Q: What is the target, and how does the starting design sit on it?

A: The target is a TlpA family protein disulfide reductase from Taibaiella, possibly a single domain of it. All structures and binding effects here come from modelling, and none has been tested experimentally.

Target: MKKLCFLVFVFSLLAAGSSRAQNIASYAADDLNKRTSGKDTIYIVNFWATWCIPCVKELPAFNKVQEAYKDRPVKVILVSFDFKEQYPDKLSAWVRKKQLKPEVAWFNETNPTLYIPKLAPEWEGGLPATILINNTTGERLVKAKEITFEELKTWIDKQL

Starting 64-residue minibinder: MTEREIFKFLFKLGEDELKEYFGDDFTEEMFEELEDMAYYSFRKKAEKNPELRKELERKYEEAR

Folding the sequences together gives this model.
């Protein structure tokens, strides 16, 4: 009886306490463009890396957006430019430790002359950068610097 | 030398700082990826400010 109760308790802890590592999809530019093509959803696409100090500093703002707009047609995607050697294991562990709530993807292209024109031709290639997309209106804004929750909220609320 | 080759030469001068920052994780492929991003950004900025190209050439002559 004690051994059975312990095993059930252990399975319950594993099931209840097991935070599934987010499976981090590998995206090319075309995959990301397809992912963000919906017309009834506002997309917030952030380009970051674990080695980018100002990128990491702004990540809590995107967690706040994810929570504040969870019942609204707002989708946050955190697109990591971490190196191939950190993907998937080191990146997944980092994402879990920091408790990132939005979808995380890993960007798998290395030639910016090929991928930047596909993603945002006005982007000069620096991190952090955030692309704000409303496909219904055709509005698209690239913010090539740190962005705050208040700035994100202001823009999102104008779209909704 | 081409603008690309000049930029690579100058970026290479900072390799030791990148090695220190990344430690044992540093790879030549990582260095090449960082250089490619930096060169793209340089080109986009230089389209708006041609003096950046002259500054690049001047820095090369000082460092060679």
């Amino acid at each position: 009886m004690k051994k059975l109760c312990f095993l059930v308790f252990v399975f319950s802890l594993l099931a209840a306490g097991s935070s599934r590592a987010q499976n981090i999809a590998s995206y090319a530019a075309d995959d990301l463009n397809k992912r963000t093509s919906g017309k009834d959803t506002i997309y917030i696409v952030n380009f970051w890396a674990t080695w980018c100090i100002p990128c990491v500093k702004e990540l809590p703002a995107f967690n706040k957006v994810q929570e504040a707009y969870k019942d609204r047609p707002v989708k946050v995607i955190l697109v990591s430019f971490d190196f191939k050697e950190q993907y998937p294991d080191k990146l997944s562990a980092w994402v879990r430790k920091k408790q990132l709530k939005p979808e995380v993807a890993w960007f798998n292209e290395t030639n910016p002359t090929l991928y930047i024109p596909k993603l945002a031709p006005e982007w000069e290639g620096g991190l952090p950068a955030t692309i704000l997309i409303n496909n219904t209106t055709g509005e698209r804004l690239v913010k090539a610097k740190e962005i705050t929750f208040e700035e994100l909220k202001t823009w999102i609320d104008k779209q909704l | 030398m081409t603008e690309r080759e000049i930029f690579k030469f100058l970026f290479k001068l900072g390799e030791d700082e990148l090695k220190e920052y990344f430690g044992d994780d540093f790879t030549e492929e990582m260095f090449e990826e960082l250089e490619d991003m930096a060169y793209y950004s340089f080109r986009k900025k230089a389209e708006k400010n041609p003096e950046l190209r002259k500054e690049l050439e001047r820095k090369y002559e000082e460092a060679r």

The binder's second helix provides most of the interface. Its Met30, Glu33 and Leu34 lie against target Phe83, and Leu34 also meets target Trp51, while Phe22 reaches both rings from the first helix. Further along, binder Tyr40 covers target Pro112, Thr113 and Ile116, and joins Ser41, Lys44 and Lys48 around target Glu124. In the binder's connecting loop, Asp25 forms a salt bridge with target Lys90. Each round is compared with the incumbent, the best design so far.

Q: What does Y40L/S41G do?

A: It is predicted to destabilize the complex severely, and no reliable binding arrangement emerges. Leucine removes the ring that covered target Pro112 and Ile116. Glycine replaces a serine that hydrogen-bonded to the backbone of target Glu124, and it also tends to weaken helices. Either replacement could be responsible.

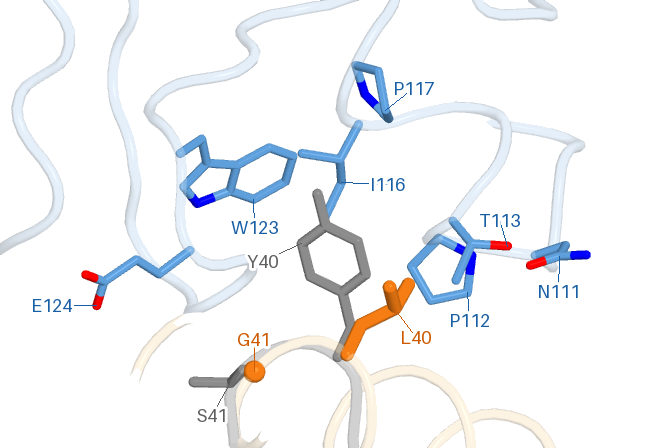
Y40L/S41G is overlaid on the earlier pose near target Pro112, Ile116 and Glu124, with old side chains gray, new ones orange and target residues blue. Dashes in these pictures mark polar contacts in a single prediction; the discussion ignores those that don't recur across predictions.

Q: How does M30S/D36A fare?

A: The pair is predicted to stabilize the complex and becomes the incumbent. Ser30 still touches target Phe83, and Ala36 still rests on target Pro112. In the binder's loop, Phe26 now reaches Phe83 and Asp25 settles against target Gln86 and Lys90, although binder Glu33 leaves Phe83. A smaller residue 30 may let the loop approach, while alanine suits both a helix and a nonpolar proline neighbor. Their contributions cannot be separated.

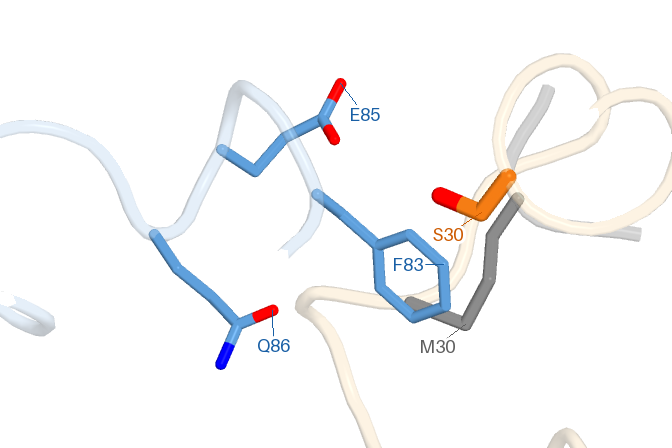
M30S is shown beside target Phe83, Glu85 and Gln86.

Q: And S30T/L34I?

A: These are predicted to destabilize the complex. Both residues still meet target Phe83, but Ile34 loses target Trp51, and the binder's loop gives up several contacts. Both new side chains branch close to the backbone, which may fit this stretch of helix poorly.

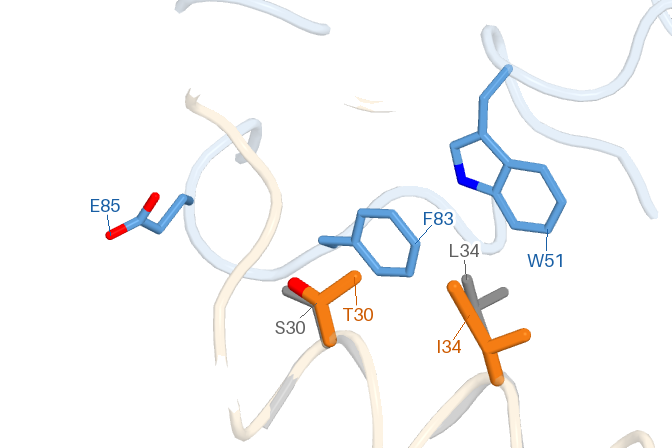
S30T/L34I is shown with target Trp51, Phe83 and Glu85.

Q: What happens with K48Y?

A: The prediction is a strongly destabilized complex. Near the end of the second helix, the salt bridge to target Glu124 gives way to a hydrogen bond and contact with the tyrosine ring. Losing the charge pair might matter, but the contacts hardly explain so large an effect.

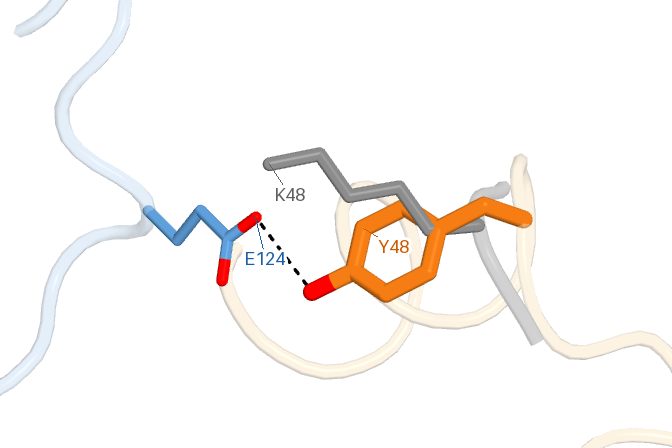
K48Y is shown next to target Glu124.

Q: What about E33Q?

A: This replacement is predicted to stabilize the complex, and it is carried forward. Gln33 keeps the contact with target Thr110 and adds a hydrogen bond to the backbone of target Phe81. Unlike glutamate, its amide can donate to a backbone carbonyl and brings no charge to this aromatic patch. That plausibly outweighs binder Met37 losing target Trp123 and Gly125.

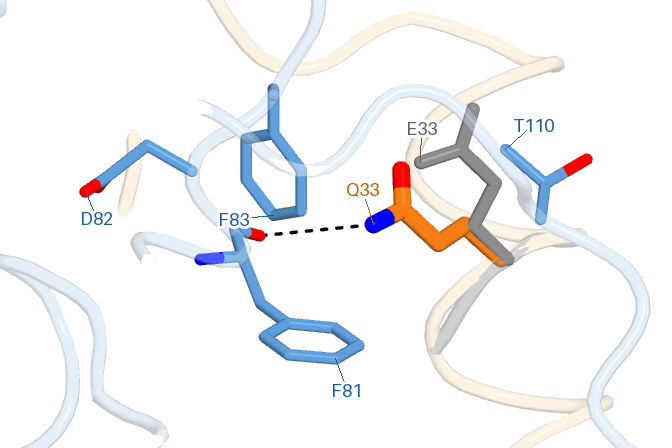
E33Q is shown among target Phe81, Asp82, Phe83 and Thr110.

Q: Does M37V change anything?

A: Predicted stability stays about level, so the incumbent remains. From the middle of the second helix, methionine reaches target Phe81 and Leu127, whereas the shorter valine touches Pro112 and Gly125. Binder Gln33 loses its hydrogen bond while binder Tyr21 gains one to the backbone of target Trp51, so the changes may offset each other.

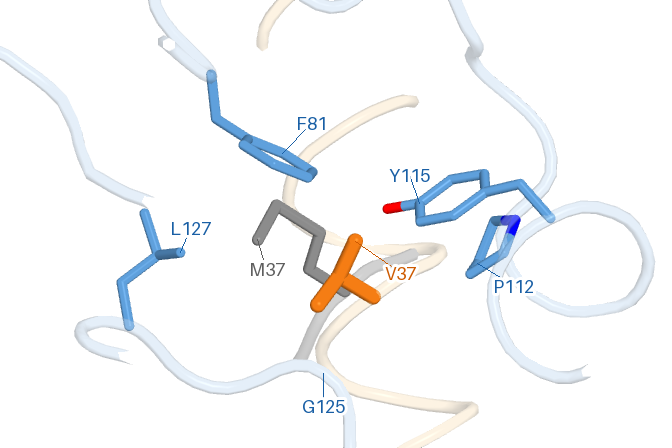
M37V is shown with target Phe81, Pro112, Gly125 and Leu127.

Q: What does K48Y do now that Gln33 is present?

A: It is predicted to leave stability essentially unchanged and is not kept. Tyrosine again trades the salt bridge for a hydrogen bond and packing with target Glu124. The same exchange was costly before, and these contacts do not explain the difference.

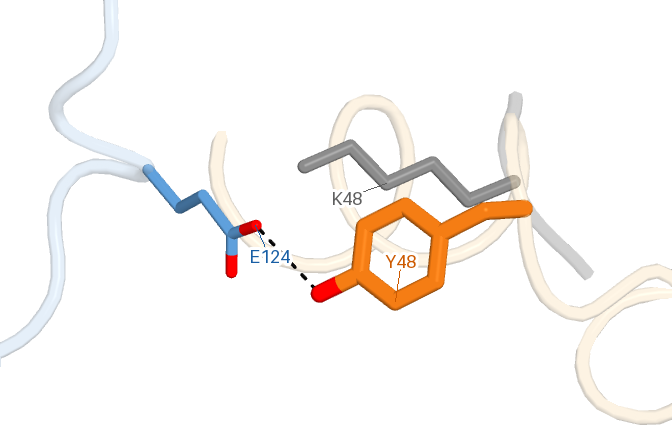
K48Y is shown beside target Glu124.

Q: How does M37L/Y40W turn out?

A: Together they are predicted to destabilize the complex. Trp40 retains the tyrosine's partners, adds target Pro117 and hydrogen-bonds to the backbone of target Trp123. Leu37 keeps target Phe81 but exchanges Leu127 for Pro112 and Gly125, and binder Gln33 loses its hydrogen bond. The larger ring may shift the helix unfavorably, though leucine could also be the cause.

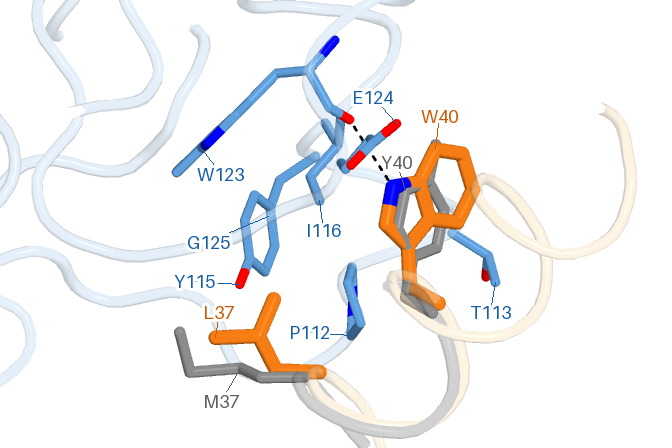
M37L/Y40W is shown against target Pro112, Ile116, Trp123 and Gly125.

Q: And R43L/K48N?

A: A large destabilization is predicted. Arg43 only grazed target Thr113, while Lys48 paired with target Glu124, and neither new residue holds a lasting contact. Binder Met37 also loses target Phe81. Shorter, uncharged side chains may serve this edge of the site poorly, but the pair does not reveal which matters more.

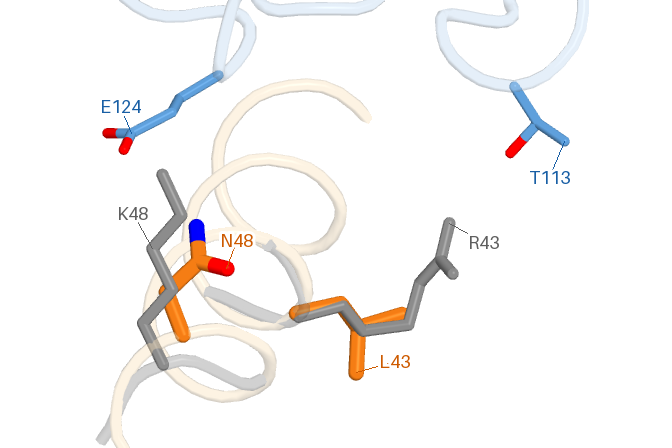
R43L/K48N is shown with target Thr113 and Glu124.

Q: What comes of Y21L/Y40Q?

A: The complex is predicted to be much less stable. Leu21, in the first helix, loses the tyrosine's faint contact with target Trp51 and Ile53. Gln40 keeps target Pro112 and Ile116 but lets go of Thr113 and Glu124, and a new hydrogen bond from binder Lys44 to the backbone of target Pro121 does not compensate. A flexible, polar residue 40 probably covers this surface less well than a ring.

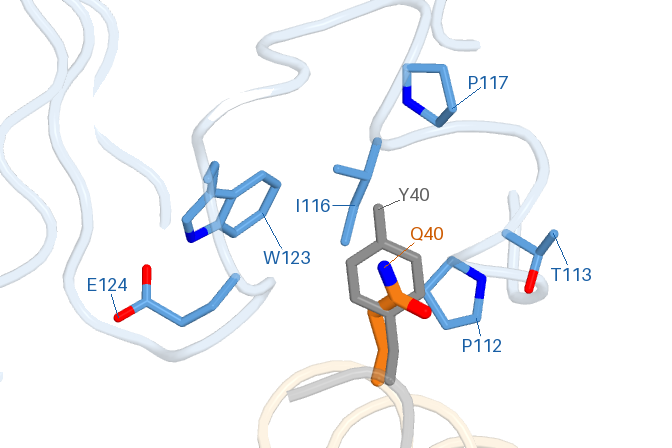
Y40Q is shown near target Pro112, Thr113, Ile116 and Glu124.

Q: What about F26D/K44F?

A: This pair is predicted to destabilize the complex sharply, leaving its geometry uncertain. Phe26 had leaned on target Phe83, and Lys44 had lain along target Glu124. The replacements put a charge where an aromatic neighbor was and a ring where a positive charge was, so either could be a mismatch.

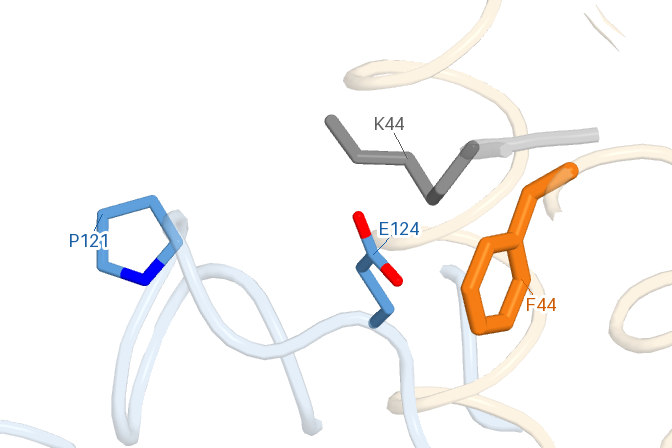
K44F is overlaid on the earlier pose beside target Pro121 and Glu124.

Q: What does Y40I do alone?

A: It is predicted to destabilize the complex greatly. Isoleucine holds only target Pro112, abandoning Thr113, Ile116 and Glu124, and a new salt bridge between binder Glu29 and target Lys84 cannot make up for it. Being hydrophobic is apparently not enough at position 40, where the tyrosine's reach and flat shape seem to count.

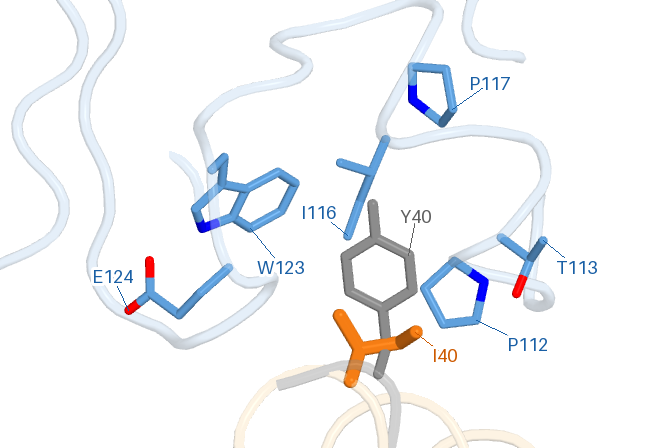
Y40I is shown with target Pro112, Thr113, Ile116 and Glu124.

Q: How does Y21M/F22V fare?

A: These replacements are predicted to stabilize the complex, giving a new incumbent. Met21 lies against target Trp51, which tyrosine only brushed, and Val22 keeps both Trp51 and Phe83. Binder Gln33 gains target Phe83 and Met37 regains target Trp123, while Phe26 leaves Phe83 and the Gln33 hydrogen bond disappears. Slimmer aliphatic side chains may fit the target's rings better, though neither earns the credit alone.

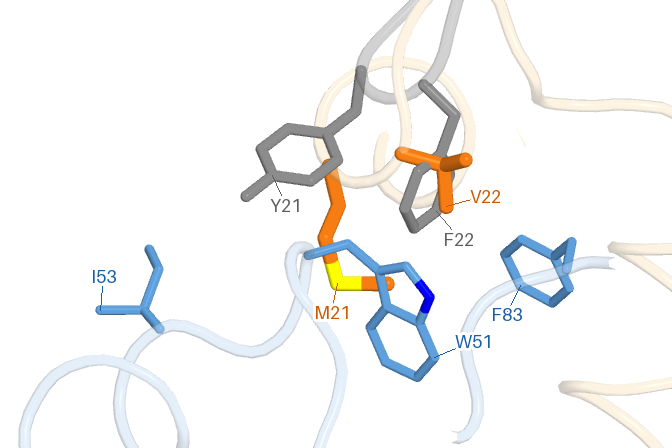
Y21M/F22V is shown beside target Trp51, Ile53 and Phe83.

Q: What is the effect of M37V/E57L?

A: No appreciable change in stability is predicted, and the incumbent stands. Val37 trades target Phe81, Trp123, Gly126 and Leu127 for Pro112 and Gly125. Position 57, in the third helix, has no persistent target contact with either side chain. Binder Ser41 and Lys48 lose their polar links to target Glu124, without evident cost.

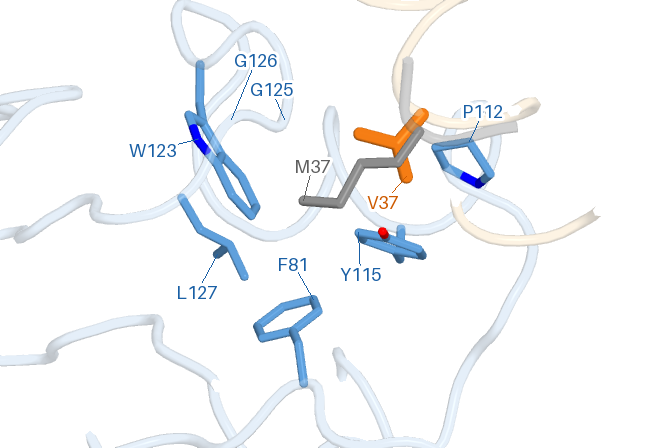
M37V is shown among target Phe81, Pro112, Trp123 and Gly125.

Q: And M37V by itself on this incumbent?

A: Again the complex is predicted to be about as stable, and valine is not adopted. It makes the same exchange of partners, and the same links to target Glu124 go, although binder Ser41 still touches that residue and Lys44 hydrogen-bonds to the backbone of target Pro121. This suggests that position 37 has alternative ways to pack, and that E57L contributed little.

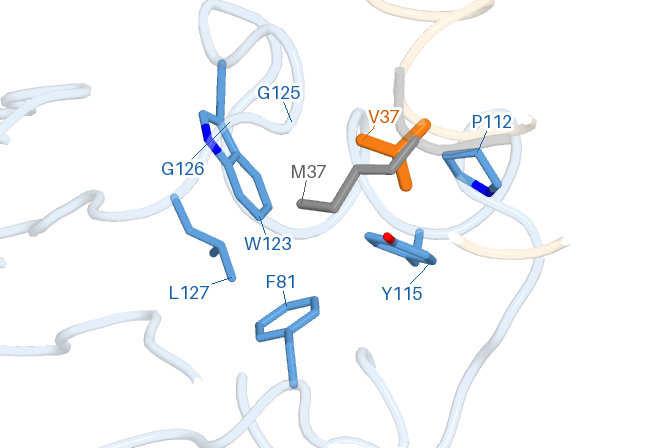
M37V is shown with target Pro112, Gly125, Gly126 and Leu127.

Q: What does D24E do?

A: Its predicted effect is neutral, so it is not retained. The longer glutamate reaches from the binder's loop to form a salt bridge with target Lys90, where aspartate had no regular partner. Binder Asp25 already pairs with that lysine, so another acid may add little.

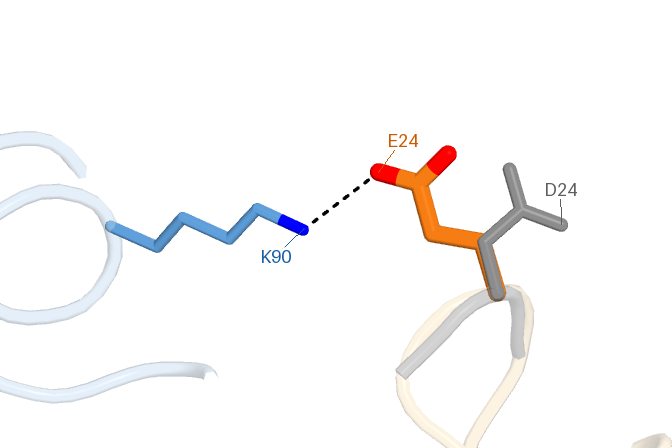
D24E is shown next to target Lys90.

Q: What about D25I/S30E?

A: The two are predicted to destabilize the complex markedly. Ile25 loses target Gln86 and the salt bridge to Lys90. Glu30 still touches target Phe83 but brings a negative charge close to Glu85. Binder Met21 and Val22 also lose their aromatic partners. Lost attraction and added repulsion probably outweigh the return of binder Phe26 to Phe83 and a new salt bridge from binder Lys45 to target Glu124.

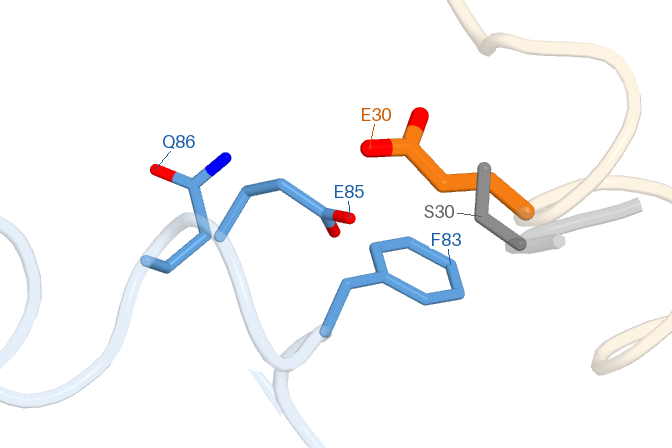
S30E is shown near target Phe83, Glu85 and Gln86.

Q: How does Q33N/L34Q turn out?

A: It is predicted to destabilize the complex. The shorter Asn33 keeps target Thr110 but loses Phe83. Gln34 preserves target Trp51 and Phe83 and hydrogen-bonds to the backbone of Phe81, while binder Leu18 also reaches Trp51 and Phe83. Despite those gains, placing a polar amide against aromatic rings may be costly, as may shortening residue 33.

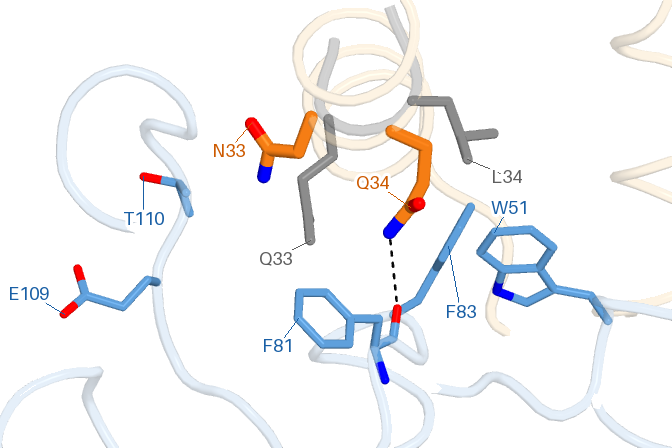
Q33N/L34Q is shown with target Trp51, Phe81, Phe83 and Thr110.

Q: Which design is best overall?

A: The one carrying Y21M/F22V/M30S/E33Q/D36A. It is predicted to form a far more stable complex than the starting design, with a confidently modelled interface.

Final sequence: MTEREIFKFLFKLGEDELKEMVGDDFTEESFEQLEAMAYYSFRKKAEKNPELRKELERKYEEAR

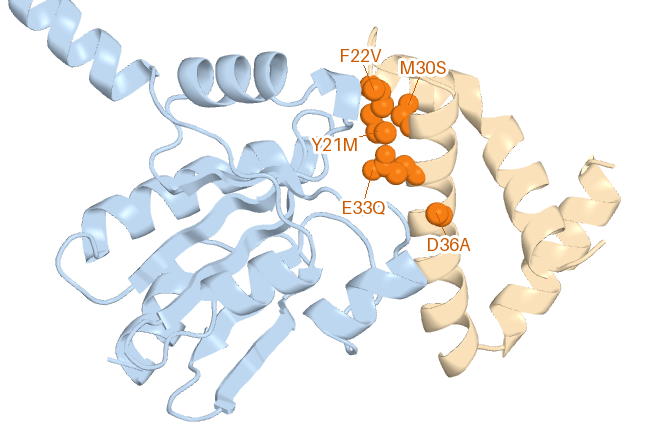
The whole final complex is shown with the target pale blue, the binder pale orange and the side chains that differ from the start as orange spheres.

Q: What does this target want from a binder?

A: The predictions favor aliphatic side chains against target Trp51 and Phe83, supplied by binder Met21, Val22 and Leu34, with neutral Gln33 beside them. They favor small residues at 30 and 36, judged as a pair, and tyrosine at 40 across target Pro112, Thr113 and Ile116. Position 37 accepts methionine or valine.

At the edges, they favor keeping binder Asp25 opposite target Lys90, and Ser41, Lys44 and Lys48 around target Glu124, although individual polar links there are sometimes dispensable. The clearest thing to avoid is losing the ring at 40. Paired replacements also caution against an acid at 30 near target Glu85 and a polar residue at 34. Extra hydrogen bonds or salt bridges do not by themselves ensure better predicted binding.